Biochemist: The target is a type II toxin-antitoxin system RelE/ParE family toxin from Treponema.

Target sequence: MDFSVSISNQAEEDLADIYSFILNEYKSQINAYAVLGRLYTEINNLSFMADGYHLYPNEPWYSRGLRYFSINDYSIFYIIKDVEDRKEARVTHVTNGKRDLDRFLSDMKID

Starting minibinder sequence: MSPLQKELAKQVKRLQRERKKVKLGPRAHAMIKHVLDTVAKMFKEDPNVPEKELKIIKLALNLVEPMIKQHMQ

Computed backbone of the complex, before any changes:
């Protein structure tokens, strides 16, 4: 099944925070561009595999249909929405996977 | 300046104008601006950009051009 893919403004802010972190820690534009480029590529692959990733196992997110996958240390969170006659995979948040994910998700709004 | 460098410089200038019209939050907007300003500086400091820096410019533009296009008002 094919999905349209969208990225929320919050998730774009999250990705910009990752960019800033990599640039400041490694002092390398090429590493920041490459990591971000990889993340966007995997997000866009949701167009053909959005229904293949697991639901986040803790409530209330499980019941709300929040799905996720990881690329290295980064976790990408998304939902599947029905939009007219097709489905949309909408990325809601992106974070470094070393955080307490329940606490990170508790402080957010899904838009 | 080579034909490739001319095309990349033209792309940078176009994206510098277009990014002003995006609907994004402040940190995403600042990232796009920083990426474009960084690669624009490379052209300004040396009109005959070394191949190593051309690779960096291509990566940067491949990153930000889709962001600008997807979030344009």
């Amino acid at each position: 099944m094919d999905f349209s893919v969208s990225i929320s403004n919050q998730a774009e802010e999250d990705l910009a925070d990752i960019y800033s972190f990599i640039l400041n820690e490694y002092k390398s534009q090429i590493n920041a561009y490459a990591v971000l480029g990889r993340l966007y590529t995997e997000i866009n692959n949701l167009s053909f595999m959005a229904d293949g990733y697991h639901l986040y196992p803790n409530e209330p997110w499980y019941s709300r249909g929040l799905r996720y996958f990881s690329i290295n240390d980064y976790s990408i969170f998304y939902i599947i929405k029905d939009v007219e006659d097709r489905k949309e995979a909408r990325v809601t948040h992106v974070t470094n996977g070393k955080r307490d994910l329940d606490r990170f998700l508790s402080d957010m709004k899904i838009d | 300046m080579s034909p490739l460098q001319k095309e990349l410089a033209k792309q940078v200038k176009r994206l510098q104008r277009e990014r002003k019209k995006v609907k994004l939050g402040p940190r995403a907007h600042a990232m796009i601006k920083h990426v474009l300003d960084t690669v624009a500086k490379m052209f300004k400091e040396d009109p005959n950009v070394p191949e190593k820096e051309l690779k960096i410019i291509k990566l940067a533009l491949n990153l930000v051009e889709p962001m600008i296009k997807q979030h344009m008002q």

Structural biologist: Every structure and outcome we discuss comes from a model's prediction, not from an experiment.

Biochemist: Is predicted binding preserved, improved, or reduced following E53D in the binder?

Structural biologist: Preserved. Position 53 sits in helix 3, where neither glutamate nor the shorter aspartate makes steady contact with the target. The starting design remains the parent sequence, our reference until a replacement improves on it.

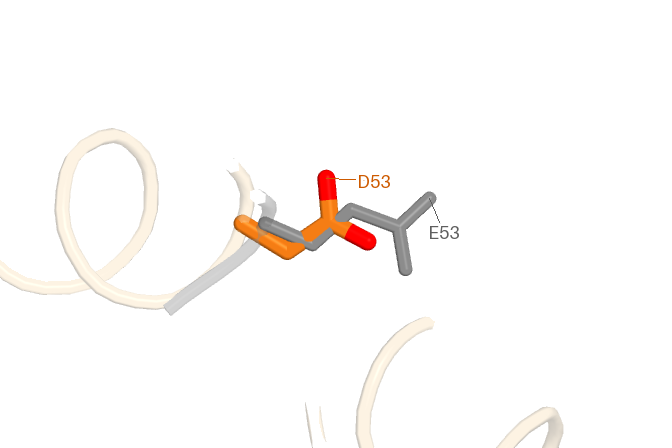
E53D, with no target residue close enough to draw; close-ups show the old side chain in gray, the new one in orange and target residues in blue. These views use one predicted model apiece and draw its polar contacts as dashes; the text follows the consensus of the predictions, so the two can differ.

Biochemist: Does R27Y sacrifice binding strength?

Structural biologist: Yes, predicted strength is sacrificed. In helix 2, R27 forms salt bridges with the target's E13 and D17, and its backbone hydrogen-bonds to E13. Tyrosine only grazes that area, and the binder's A28 also loses its backbone bond to E13. New contacts elsewhere do not compensate, which suggests this acidic patch needs a positive partner.

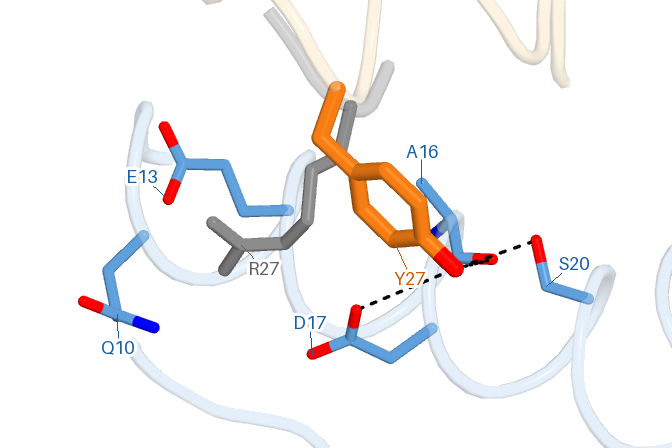
R27Y beside the target's Q10, E13, A16, D17 and S20.

Biochemist: Can you tell me whether M31F improves or worsens binding?

Structural biologist: It worsens predicted binding greatly. Methionine, in helix 2, rests against the target's A16 and Y19, and so does phenylalanine, so the contacts alone do not explain the drop. Perhaps a rigid ring fits poorly where a flexible chain can adapt.

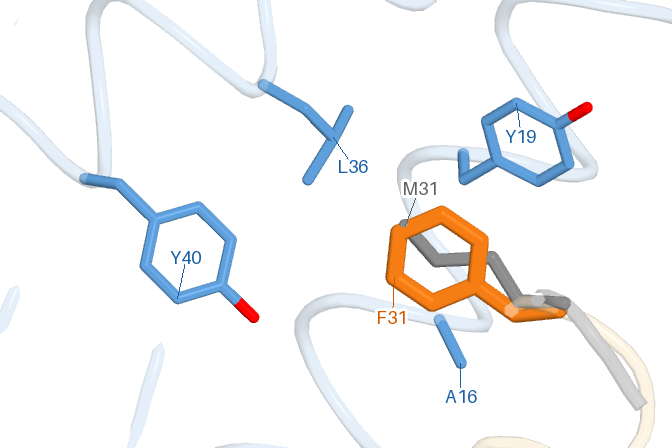
M31F with the target's A16, Y19, L36 and Y40.

Biochemist: Is binding preserved, improved, or reduced following L24F?

Structural biologist: Reduced, in the prediction. This residue is in the loop before helix 2, and both leucine and phenylalanine touch the target's E12. The contacts offer no clear reason for the loss.

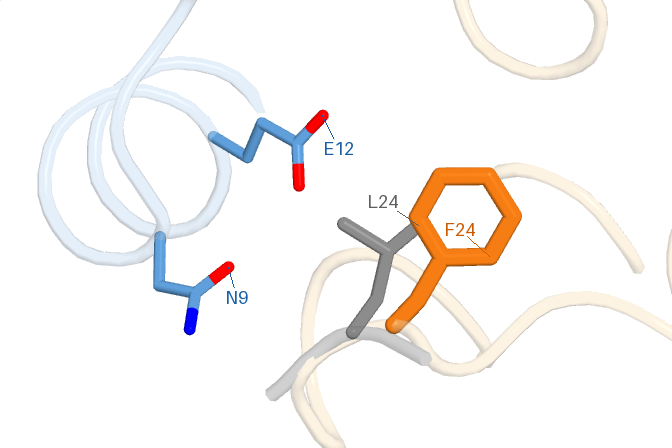
L24F near the target's N9 and E12.

Biochemist: Does M31R cost binding strength?

Structural biologist: Yes, the predicted loss is large, and the model cannot place the binder reliably. Arginine would bring a charge to where methionine meets the target's A16 and Y19. Together with M31F, this suggests the site prefers a side chain that is both flexible and nonpolar.

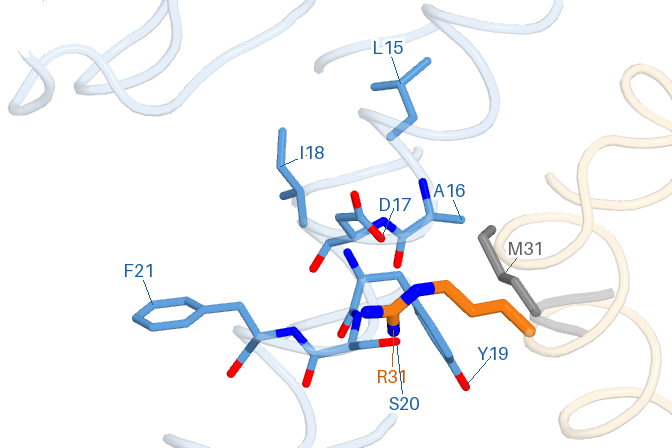
M31R laid onto the earlier design's pose, with the target's L15 through F21.

Biochemist: Does V64L improve or worsen binding?

Structural biologist: It improves predicted binding, although neither residue at this helix 3 position steadily touches the target. Elsewhere, the binder's H34 gains packing against the target's Y19, while T38 and the backbone of V39 gain hydrogen bonds to the target's Y33. The binder's L59 and L63 leave Y33, and L24 leaves the target's E12.

Leucine is larger and favors helices more than valine, so it may act indirectly by adjusting how the binder's helices sit. V64L joins the parent sequence.

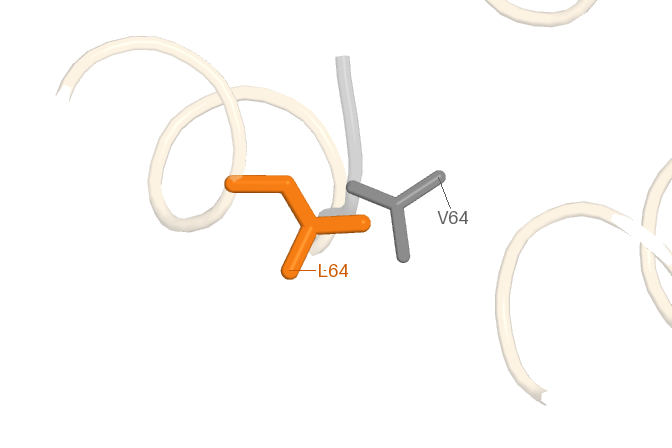
V64L, with no target residue near enough to draw.

Biochemist: With that parent sequence, is binding preserved, improved, or reduced following E53D?

Structural biologist: Preserved, the model says. E53 now touches the target's I30, and aspartate does too. The extra length of glutamate appears unnecessary, and the parent sequence stands.

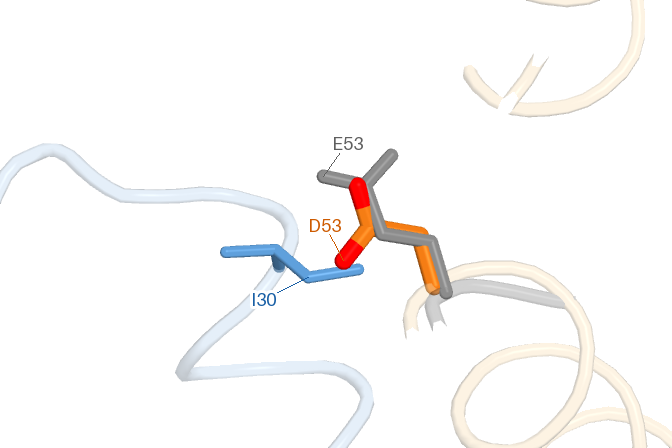
E53D next to the target's I30.

Biochemist: Does K44D sacrifice binding strength?

Structural biologist: No, predicted strength is preserved. Neither residue at this helix 2 position has a lasting target contact, which probably explains why reversing the charge is tolerated. The backbone bond from the binder's V39 to the target's Y33 disappears at no evident cost. We keep K44.

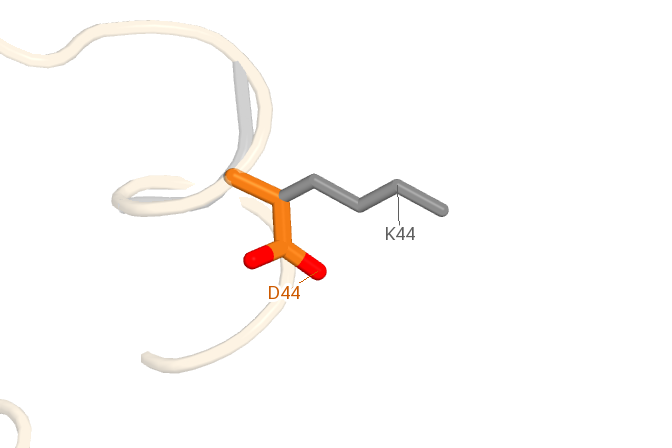
K44D, with no target residue in drawing range.

Biochemist: Can you tell me whether R27Y improves or worsens binding with V64L present?

Structural biologist: It worsens predicted binding sharply, leaving no dependable model of the complex. Tyrosine cannot replace arginine's salt bridges to the target's E13 and D17. Losing ground in both backgrounds supports the idea that this charge pairing anchors the binder.

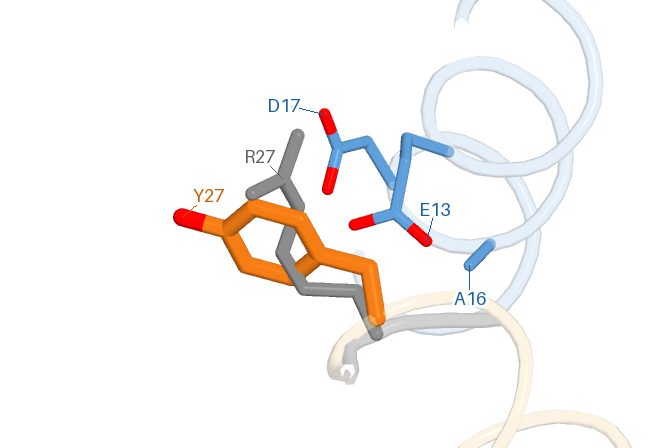
R27Y laid onto the earlier design's pose, with the target's E13, A16 and D17.

Biochemist: Is binding preserved, improved, or reduced following E53Q?

Structural biologist: It is predicted to be preserved. Glutamine touches the target's I30 just as glutamate does, so the negative charge seems dispensable. The binder's V39 again loses its backbone bond, and the parent sequence is unchanged.

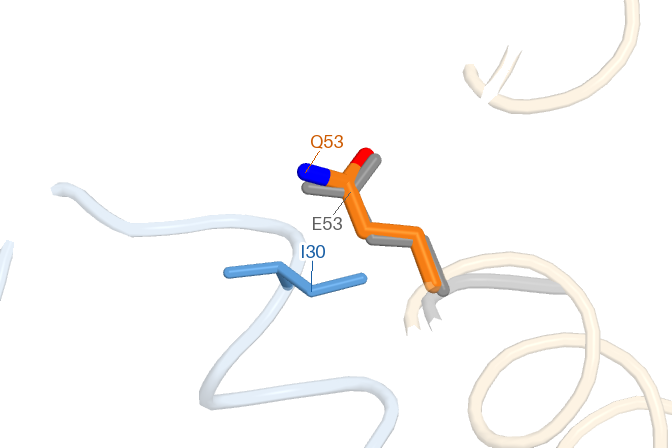
E53Q alongside the target's I30.

Biochemist: Does A60K give up binding strength?

Structural biologist: Yes, a great deal in the prediction, and the binder's placement becomes uncertain. A60, in helix 3, lies against the target's Y33. A methyl group lets a helix approach an aromatic ring closely, whereas lysine probably has neither room nor a partner for its charge. This replacement cannot separate size from charge.

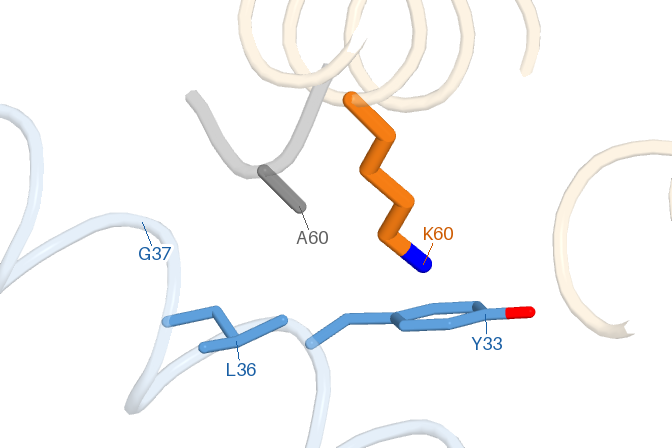
A60K with the target's Y33, L36 and G37.

Biochemist: Does L59K, next door, improve or worsen binding?

Structural biologist: Neither; the prediction looks neutral. In the parent sequence, L59 contacts the target's G37 and Y40. Lysine keeps G37 but gives up Y40, and the binder's V39 loses its backbone bond. Position 59 may be exposed enough for a charged tip to reach water. Leucine stays.

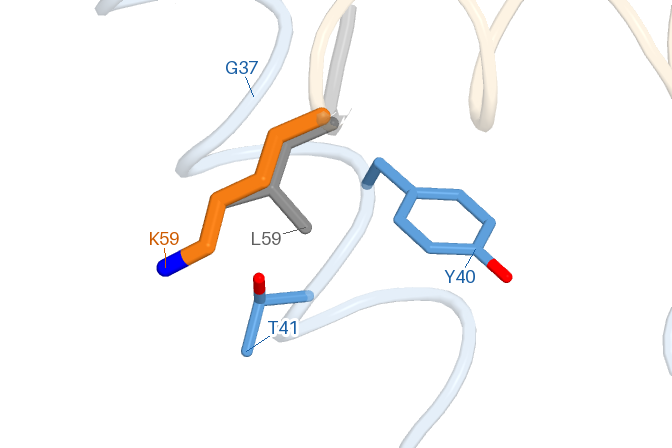
L59K near the target's G37, Y40 and T41.

Biochemist: Is binding preserved, improved, or reduced following M67I?

Structural biologist: Preserved, by the model's estimate. Methionine, late in helix 3, touches the target's E12, and isoleucine reaches I7 as well. The binder's H34 picks up the target's L23, while V39 loses its backbone bond. Either nonpolar side chain seems adequate, so M67 remains.

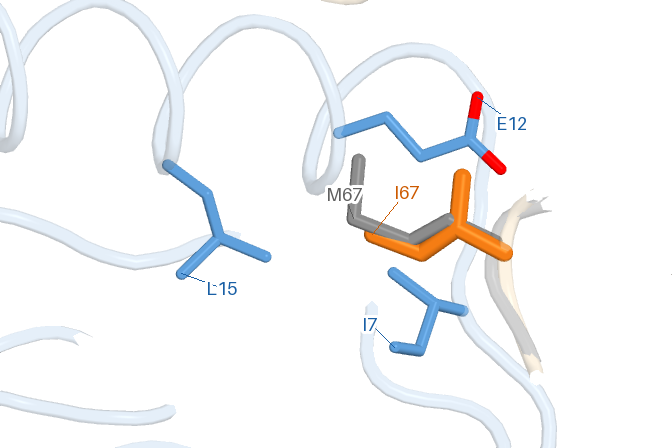
M67I with the target's I7, E12 and L15.

Biochemist: Does L59E sacrifice binding strength?

Structural biologist: No, computed strength is preserved. Like lysine, glutamate keeps the contact with the target's G37 and loses the one with Y40. Tolerance of both charges suggests this position contributes little that is specific. The parent sequence keeps leucine.

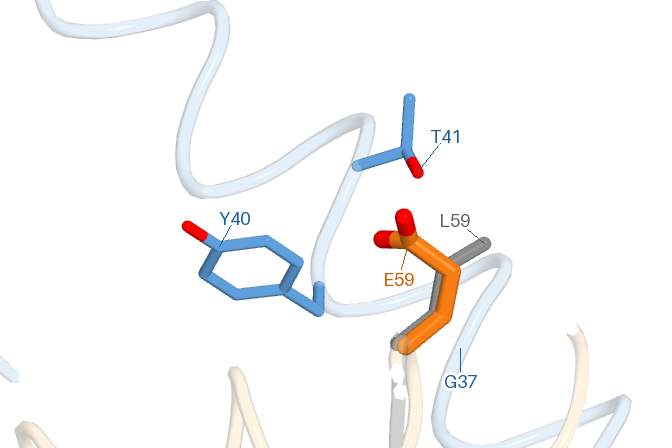
L59E beside the target's G37, Y40 and T41.

Biochemist: Can you tell me whether E53Y improves or worsens binding?

Structural biologist: Neither; it is predicted to be neutral and is not carried forward. Tyrosine retains the contact with the target's I30, and the binder's V39 loses its backbone bond. Acidic, amide and aromatic side chains all fare alike, as one might expect at the rim of an interface.

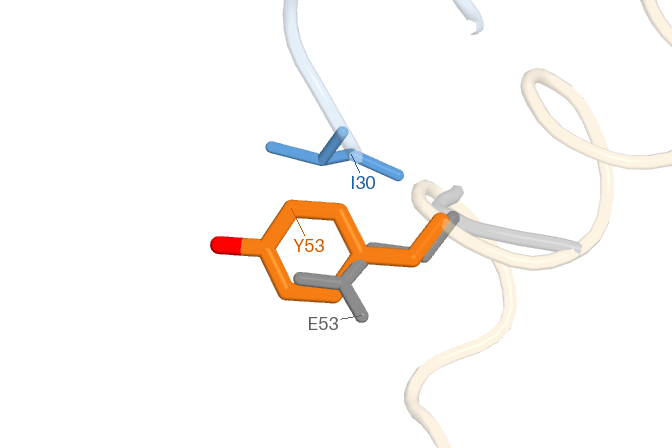
E53Y against the target's I30.

Biochemist: Is binding preserved, improved, or reduced following V35T?

Structural biologist: Predicted binding is reduced. V35, in helix 2, nestles against the target's Y19 and Y33. Threonine keeps Y33 but trades packing on Y19 for a hydrogen bond, and the binder's T38 and V39 lose their bonds to Y33. Since the two side chains have similar shapes, the site probably prefers a methyl to a hydroxyl, even one that finds a partner.

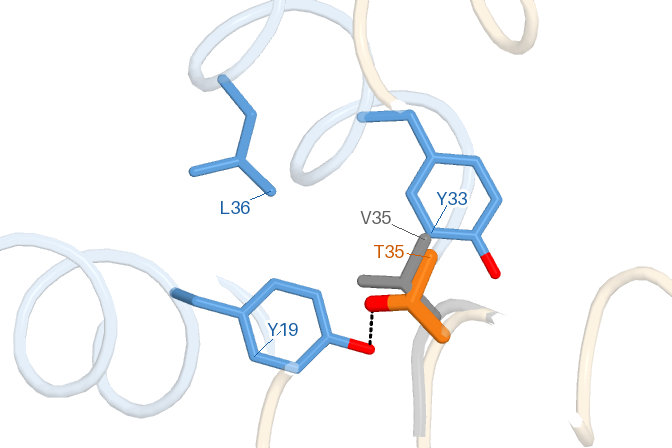
V35T among the target's Y19, Y33 and L36.

Biochemist: Does P66L cost binding strength?

Structural biologist: No, predicted strength improves. Proline at this helix 3 position has no steady target contact, while leucine reaches the target's I7 and Y40. It covers nonpolar surface and also restores the backbone NH that proline lacks, which may steady the helix. Either effect could contribute. P66L joins V64L in the parent sequence.

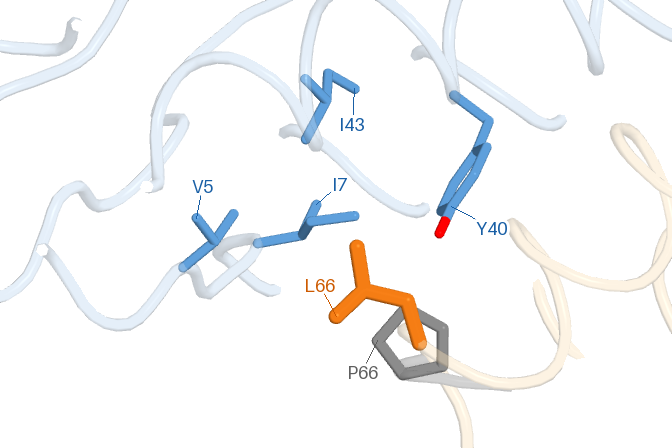
P66L with the target's V5, I7, Y40 and I43.

Biochemist: Does V35W improve or worsen binding?

Structural biologist: It worsens binding in the model. Tryptophan keeps valine's contacts with the target's Y19 and Y33 and adds L36. However, the binder's M31 loses L36, T38 loses its hydrogen bond to Y33, and L59 loses the target's Y40. The large ring probably crowds its neighbors. Taken with V35T, this points to a compact, nonpolar side chain.

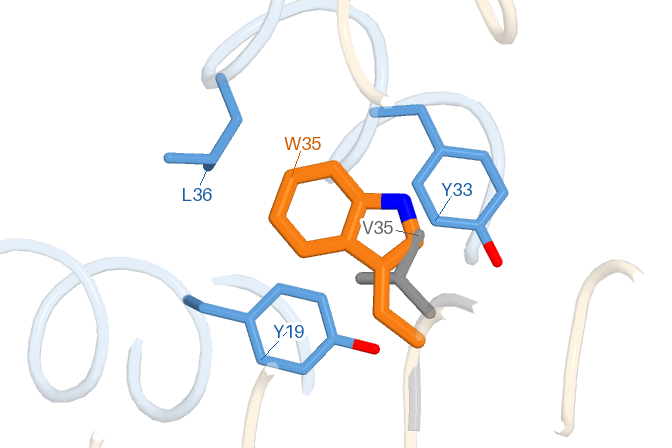
V35W amid the target's Y19, Y33 and L36.

Biochemist: Is binding preserved, improved, or reduced following H71R?

Structural biologist: Preserved, as modelled. Near the end of helix 3, histidine lies against the target's E12 and hydrogen-bonds to it. Arginine instead forms a salt bridge with E12 and a hydrogen bond to the target's N9. One polar arrangement seems as good as the other, so H71 stays.

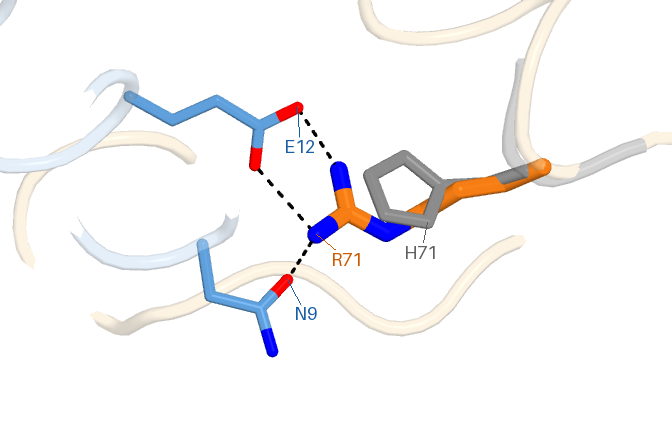
H71R with the target's N9 and E12.

Biochemist: Which design comes out best overall?

Structural biologist: The one carrying V64L and P66L. It is predicted to bind far better than the starting design, and the model is confident about its interface.

Final sequence: MSPLQKELAKQVKRLQRERKKVKLGPRAHAMIKHVLDTVAKMFKEDPNVPEKELKIIKLALNLLELMIKQHMQ

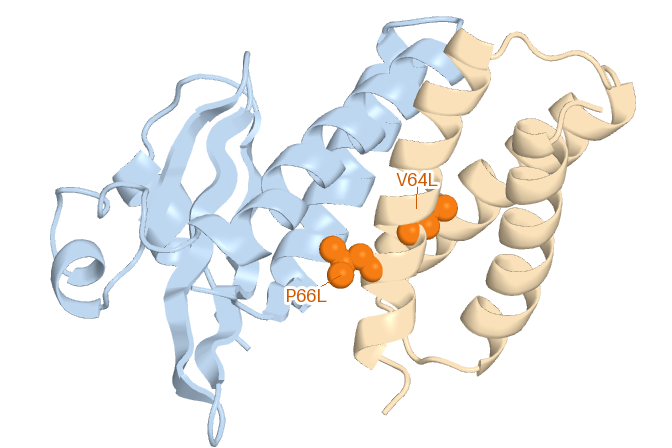
The whole final complex, with the target in pale blue, the binder in pale orange and the side chains that differ from the start as orange spheres.

Biochemist: What does this target want from a binder?

Structural biologist: The predictions favor a charged anchor beside a closely fitted nonpolar surface. On binder helix 2, that means arginine at 27 for the target's E13 and D17, flexible methionine at 31 for A16, Y19 and L36, and compact valine at 35 for Y19 and Y33.

On helix 3, they favor small alanine at 60 against the target's Y33, leucine at 66 for I7 and Y40, and leucine at 64, which apparently helps indirectly. The binder's H34, T38 and Q70 add hydrogen bonds, and I56 and L63 add packing, but no replacement tests their importance. Binder positions 44, 53 and 59 tolerate changes in charge, 67 accepts methionine or isoleucine, and 71 accepts histidine or arginine opposite the target's E12.

The predictions argue against tyrosine at binder position 27, phenylalanine at 24, a ring or a positive charge at 31, a hydroxyl or a bulky ring at 35, and lysine at 60. At the tightly fitted positions, they favor matching size and polarity over simply adding contacts.